# Tuning a minibinder against a bacterial response regulator

The starting design was a 65-residue minibinder, and its target was a two-component system response regulator from Rhodospirillales, possibly just one domain of it. Every structure and binding outcome here was predicted, not measured.

Target: MAKTILVIEHNKLHLKLFNDILQANSFNTVLTSDERKAIELAKAHYPDLIIMGIRMPSLSDLDTTKLIKSEDDLKEIPIIAVTALTMKDDERNICDSGCDAYIKKPISVVPFIKTIQDFLR

Starting design: PPSLLLRLFRSFRAVLREEIREVAERKAERGGSEEGRREDREDRRNVRENRALAAELGRAVRREQ

Predicted structure:
């Protein structure tokens, strides 16, 4: 069965690209540009992995990650953070939110897919 | 309706153009520190790889058409 990936990304160009890459690699996708819908969508679909676009200094993106990890039925779902921000404090805050991996933009497509596949193995 | 490959190519190209602009902005805002130079090298490598992928996708789209 095809794995399902929930993608949360505010930039609609990047959201479309992530969707197209994932569909080209035979993943099912659930998409949102609004992080406030992340828990609702995760509970409606129980995805196998979550991609979270992080926009700093957006505390709501990090809070959403923490909320997902605090839910007993969602906390085991791997979360990969994707962001353009590279300051040391940003990386620490992303790690402290409970994200399982961090990918810096601009993404490299092959490593992006390999990271996802490693978590879904 | 456009094929999945054509959609991927178009969306990839649009994002790549945006990312090239953003990389240039980040470089202009960075100082000359070793950390900044390392980040610049990583950005350039990623853009170079993505440009090569865009060229491959474009060739694949032309073969489908």
């Amino acid at each position: 069965m095809a794995k399902t990936i929930l993608v949360i990304e505010h930039n609609k160009l990047h959201l479309k690209l992530f969707n197209d890459i994932l569909q080209a690699n035979s993943f099912n996708t659930v998409l949102t540009s609004d992080e406030r819908k992340a828990i609702e969508l995760a509970k409606a679909h129980y995805p196998d992995l979550i991609i979270m676009g992080i926009r700093m200094p957006s505390l709501s993106d990090l809070d959403t990650t923490k909320l997902i990890k605090s839910e007993d039925d969602l906390k085991e779902i791997p979360i990969i953070a994707v962001t353009a921000l590279t300051m040391k404090d940003d990386e620490r805050n992303i790690c402290d939110s409970g994200c399982d991996a961090y990918i810096k933009k601009p993404i490299s497509v092959v490593p992006f897919i390999k990271t996802i596949q490693d978590f879904l193995r | 309706p456009p094929s999945l490959l054509l959609r991927l190519f178009r969306s990839f190209r649009a994002v790549l153009r945006e990312e090239i602009r953003e990389v240039a902005e980040r470089k202009a805002e960075r100082g000359g520190s070793e950390e900044g130079r390392r980040e610049d090298r990583e950005d350039r490598r990623n853009v170079r790889e993505n440009r090569a992928l865009a060229a491959e996708l474009g060739r694949a789209v032309r073969r489908e058409q």

The binder laid two helices against the target. On the first, L4, L8, S11, F12 and V15 covered the target helix spanning L13 to A24, while E18 hydrogen-bonded to target N11 and H14. On the second, D43, N50 and L53 met the target stretch from K104 to V109, much of it loop. Each variant was built on and compared with the best design so far, called the parent sequence.

1. L8Y rendered the binder far less potent in the prediction. L8 had nestled against target D20 and I21, and the variant had no reliable bound structure. Tyrosine may have been too bulky for that spot.

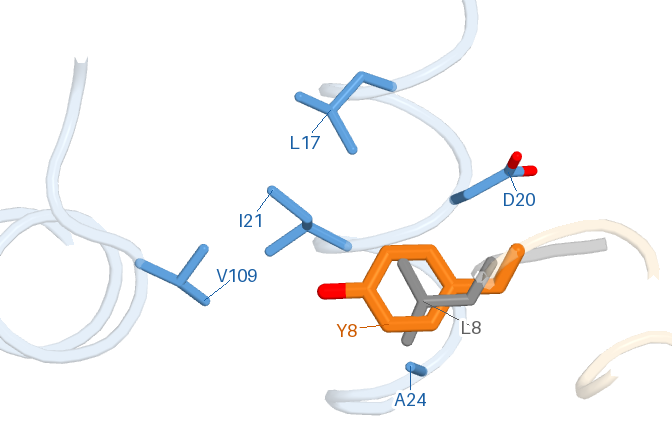
L8Y overlaid on the parent pose near target L17, D20 and I21, with the old side chain gray, the new one orange and target residues blue. These views use one predicted model apiece and draw its polar contacts as dashes; the text follows the consensus of the predictions, so the two can differ.

2. With E19L, predicted binding went down. E19 had rested against target P106, and the leucine variant could not be placed with confidence. Although leucine can pack against proline, this site may prefer a polar tip.

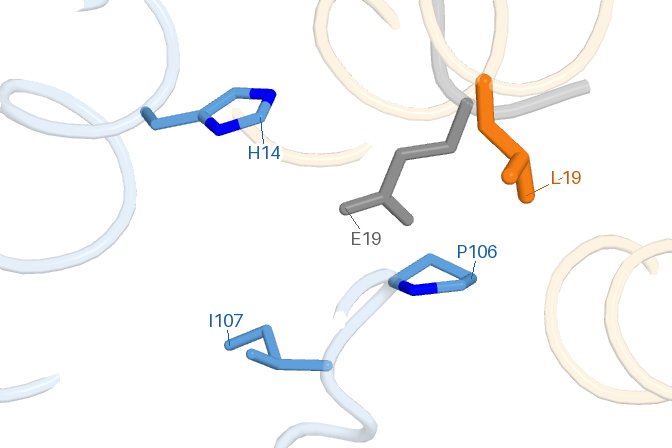
E19L beside target H14, P106 and I107.

3. Given S11N and N50R, the binder was expected to bind far worse. S11 had hydrogen-bonded to target D20, and N50 to the backbone of target I107. Longer side chains might have spoiled either bond, but no dependable structure emerged to show how.

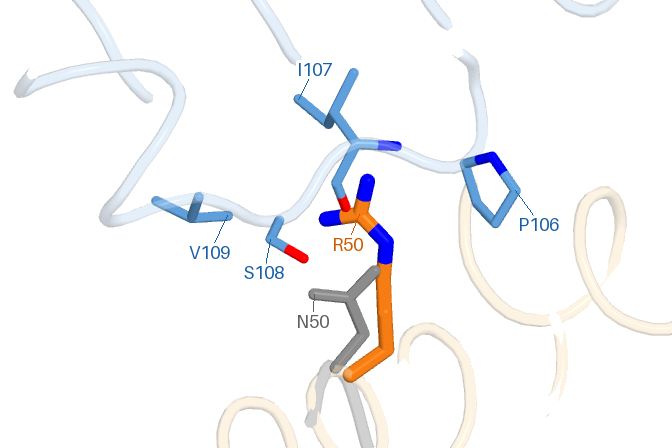
N50R overlaid on the parent pose near target P106 to V109.

4. R7A with N50H made the binder less potent in the model and left its placement uncertain. Alanine removed a positive charge near target K16, while histidine replaced the amide that bonded to target I107. Their effects could not be separated.

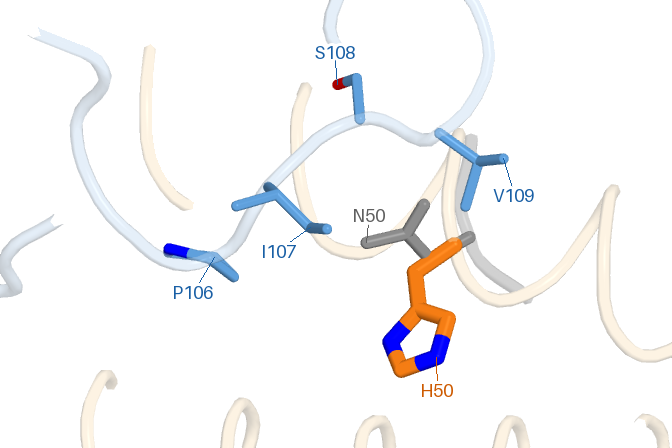
N50H overlaid on the parent pose near target P106 to V109.

5. With L8D, computed binding fell sharply, and no clear binding arrangement remained. Aspartate would bring a negative charge beside target D20 and take hydrophobic cover from target I21, both plausible costs.

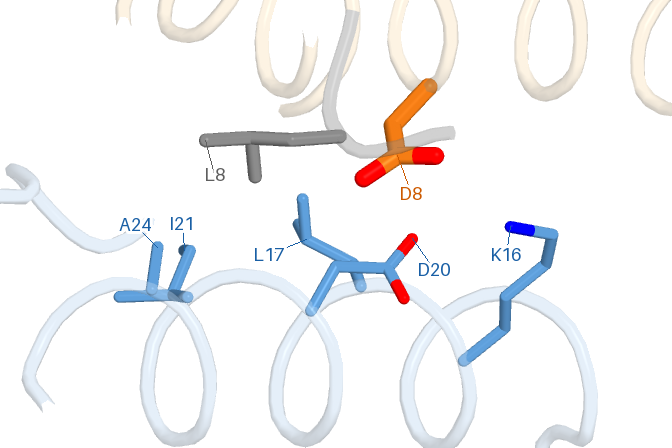
L8D beside target L17, D20 and I21.

6. Given E19Q and E39Q, the binder was predicted to bind better. Q19 kept the packing against target P106, while Q39 lost a hydrogen bond to target T86 and only grazed that residue and target K104. Removing a charge may have made one site easier to bury, though neither substitution was tested alone. Both entered the parent sequence.

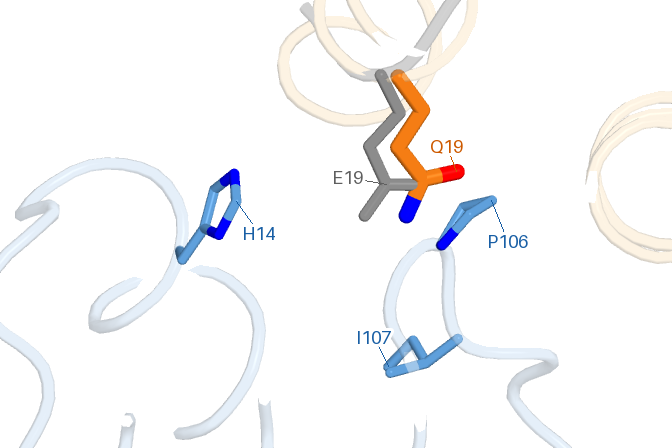
E19Q beside target H14, P106 and I107.

7. L8F with R30H left the binder far less potent in the prediction, without a trustworthy pose. R30 had only brushed target T86, whereas L8 sat against target D20 and I21. The earlier tyrosine result made the aromatic ring the likelier culprit.

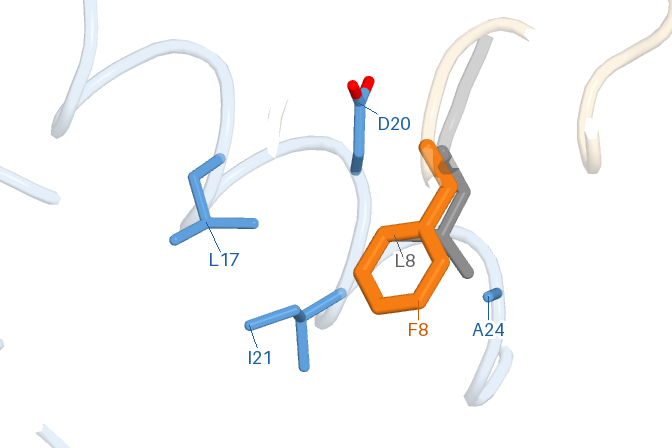
L8F beside target L17, D20, I21 and A24.

8. With E34R and R44E, modelled binding went up. Neither position touched the target steadily before or after, although binder N46 gained packing against target S108. The charge reversals may have acted indirectly through the second helix. Both were carried forward.

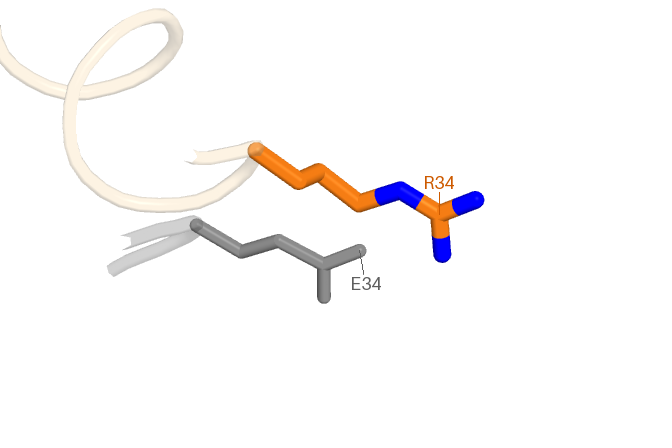
E34R, with no target residue close enough to draw.

9. Given L4Y, the binder was expected to bind much worse. L4 had leaned on target Q23 and A24, and the variant found no convincing fit. A rigid ring may have suited this end of the target helix less well than leucine did.

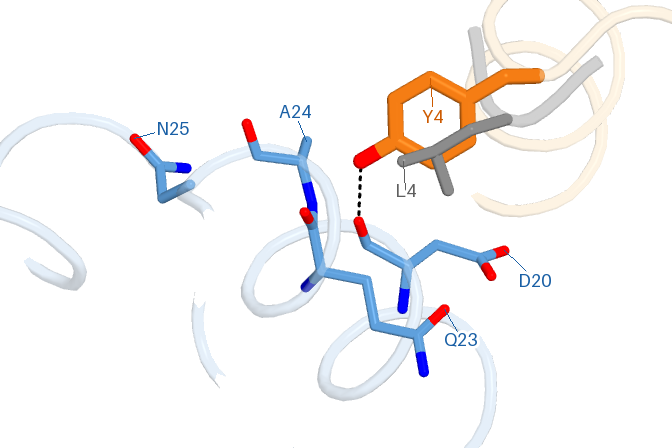
L4Y beside target D20, Q23, A24 and N25.

10. S11H rendered the modelled binder far less potent, with its position unresolved. Serine had tucked against target K16 and L17 while hydrogen-bonding to target D20. Histidine can form hydrogen bonds too, but its ring probably needed more room.

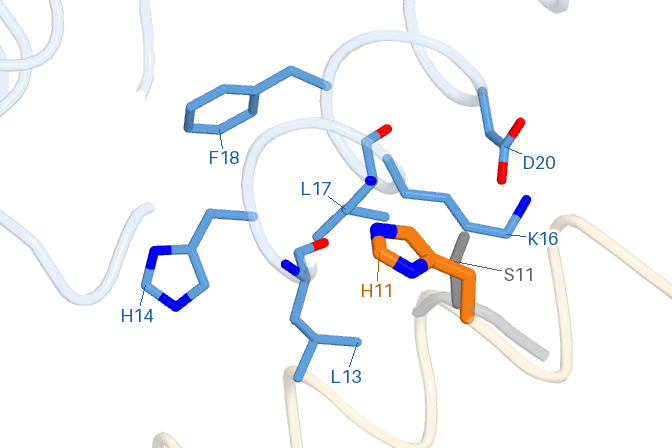
S11H overlaid on the parent pose near target K16, L17 and D20.

11. With R7S, predicted binding dropped. Despite lying near the like-charged target K16, R7 had made a salt bridge to target D20 and a hydrogen bond to target Q23. Serine hydrogen-bonded to target K16 and D20, apparently a poor trade. Binder N46 and N50 also lost their contacts with target S108 and V109, respectively.

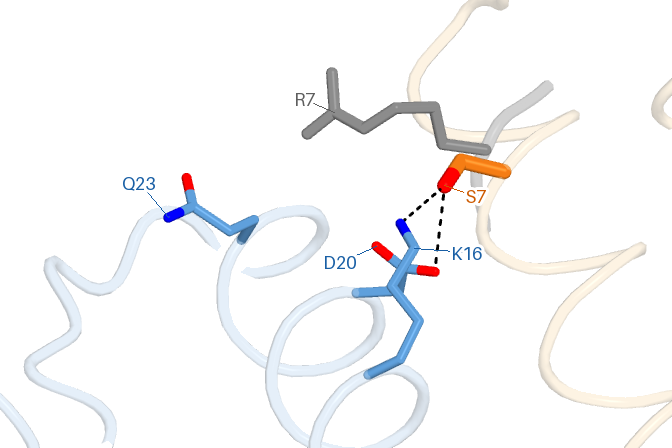
R7S beside target K16, D20 and Q23.

12. Given L8W and D43W, the binder was predicted to bind far worse and had no credible pose. One tryptophan replaced the leucine against target D20 and I21, and the other removed the charge paired with target K104. Either could have been costly.

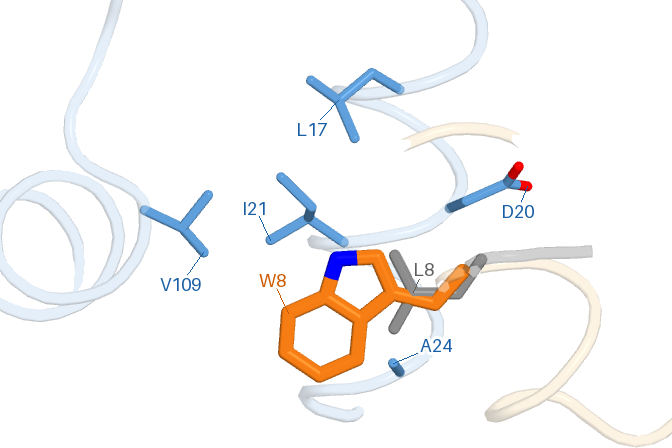
L8W beside target L17, D20, I21 and V109.

13. R26W with N50W made the binder much less potent in the prediction. W26 removed a like charge near target K104 and lay against target A84, K105 and P106. W50 packed against target L17 and I107, keeping the backbone bond to I107 but losing the one to target V109. Elsewhere, binder E18 gained a bond to target N11, while binder L4, A14 and N46 lost contacts. The large rings may have gained local packing at the expense of the overall fit.

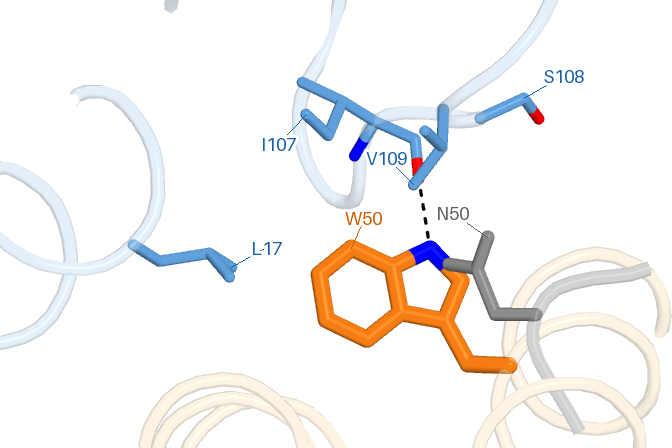
N50W beside target L17, I107, S108 and V109.

14. With A55R, computed binding rose. Neither alanine nor arginine held a steady target contact, so the contacts offered no direct explanation, though binder D43 picked up packing against target P106. The substitution joined the parent sequence.

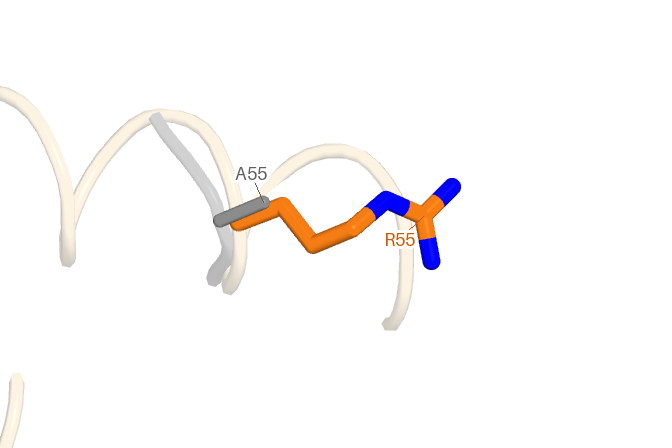
A55R, with no target residue close enough to draw.

15. Given E18H and E49L, the binder was expected to bind far worse, and its pose became unreliable. E18 had hydrogen-bonded to target H14, and E49 to target S108. Leucine's side chain cannot make such a bond and histidine has a different reach, so both links may have suffered.

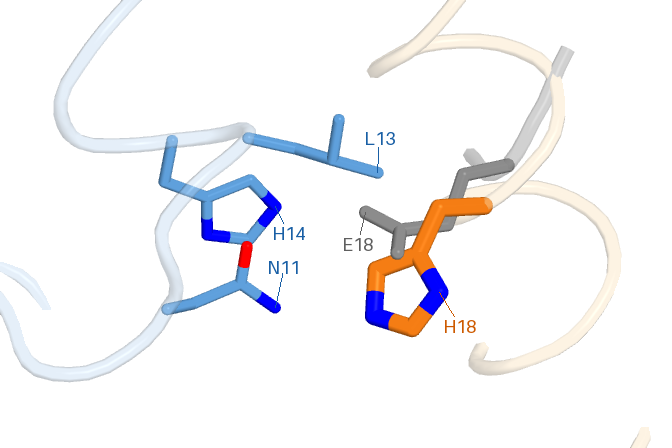
E18H beside target N11, L13 and H14.

16. Q19A rendered the binder far less potent in the model. Alanine still touched target P106 but lacked the hydrogen bond that glutamine by then made to the backbone of target I107. Binder D43, N46 and N50 each lost a contact, although Q39 gained a bond to target T86. Glutamine seemed to help seat the binder on the target loop.

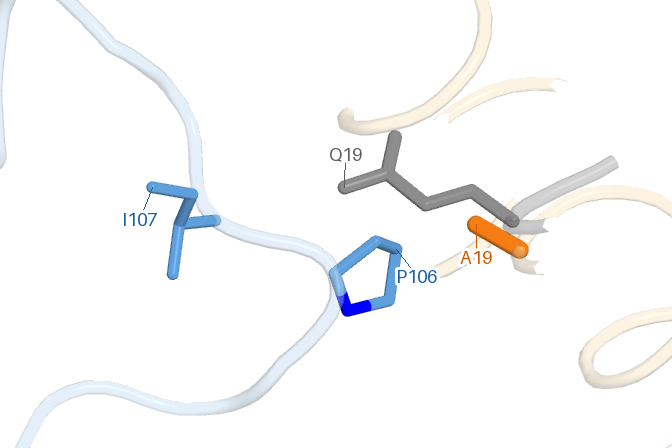
Q19A beside target P106 and I107.

17. With R7A and R26K, predicted binding fell steeply. A7 only skimmed target D20, losing the salt bridge and the bond to target Q23. K26 gave up arginine's faint contact with target K105 and P106. The result echoed R7S, but a contribution from R26K could not be excluded.

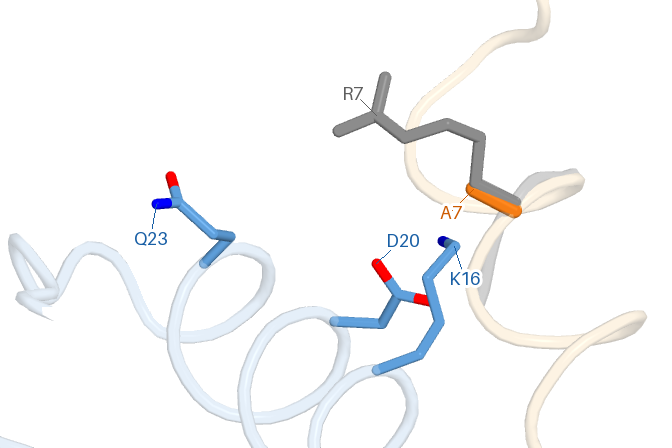
R7A beside target K16, D20 and Q23.

18. Given S11F and E18L, the binder was expected to bind much worse and could not be reliably positioned. Hydrophobic side chains replaced the hydrogen-bond partners of target D20 and H14. Phenylalanine probably also crowded the space that serine had occupied.

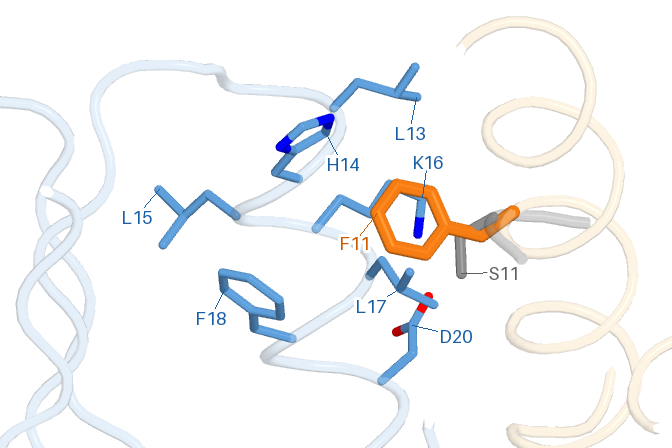
S11F overlaid on the parent pose near target K16, L17 and D20.

19. F12L made the binder more potent in the prediction. Phenylalanine had touched target L17 and V109, whereas leucine kept only L17, and binder L4 lost its contact with target A24. These losses did not explain the gain, though the smaller side chain may have fitted more easily. The substitution was kept.

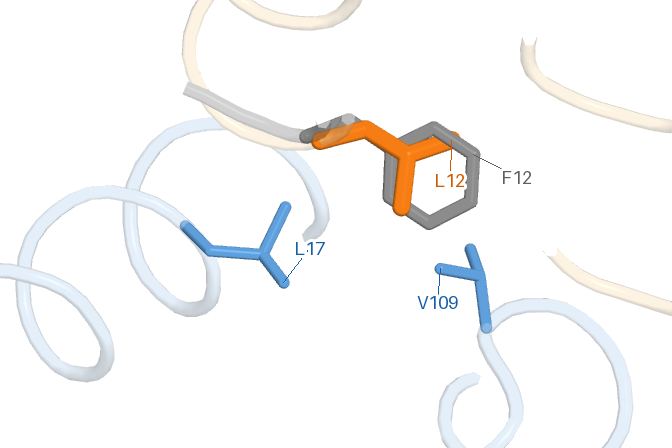
F12L beside target L17 and V109.

The best design carried F12L, E19Q, E34R, E39Q, R44E and A55R. It had a confidently modelled interface and was predicted to bind far better than the starting design.

Final design: PPSLLLRLFRSLRAVLREQIREVAERKAERGGSREGRRQDREDERNVRENRALARELGRAVRREQ

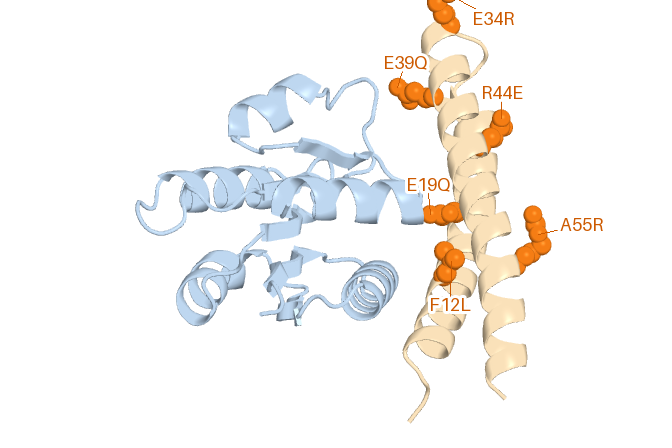
The final complex, with the target pale blue, the binder pale orange and side chains that differ from the start as orange spheres.

Along the target helix, the predictions favored modest aliphatic side chains: binder L4, L8 and L12 against target Q23, I21 and L17, respectively, accompanied by the untested A14 and V15. They also favored a small polar residue at binder position 11 and arginine at 7, both engaging target D20, with binder E18 retained against target H14.

Along the target loop, they favored amides that bond to exposed backbone, with binder Q19 and N50 reaching target I107. Binder N46, never varied, bonded to the backbone of target P106, while binder D43 and E49 paired with target K104 and S108. The case for binder E18, D43, E49 and N50 was less direct, because each changed only alongside another substitution.

The changes to avoid, by these predictions, were aromatic rings at binder positions 4, 8 and 11, a negative charge at 8, and shortening R7 or Q19. Positions outside the interface also deserved attention, since charge changes there on the second helix improved predicted binding.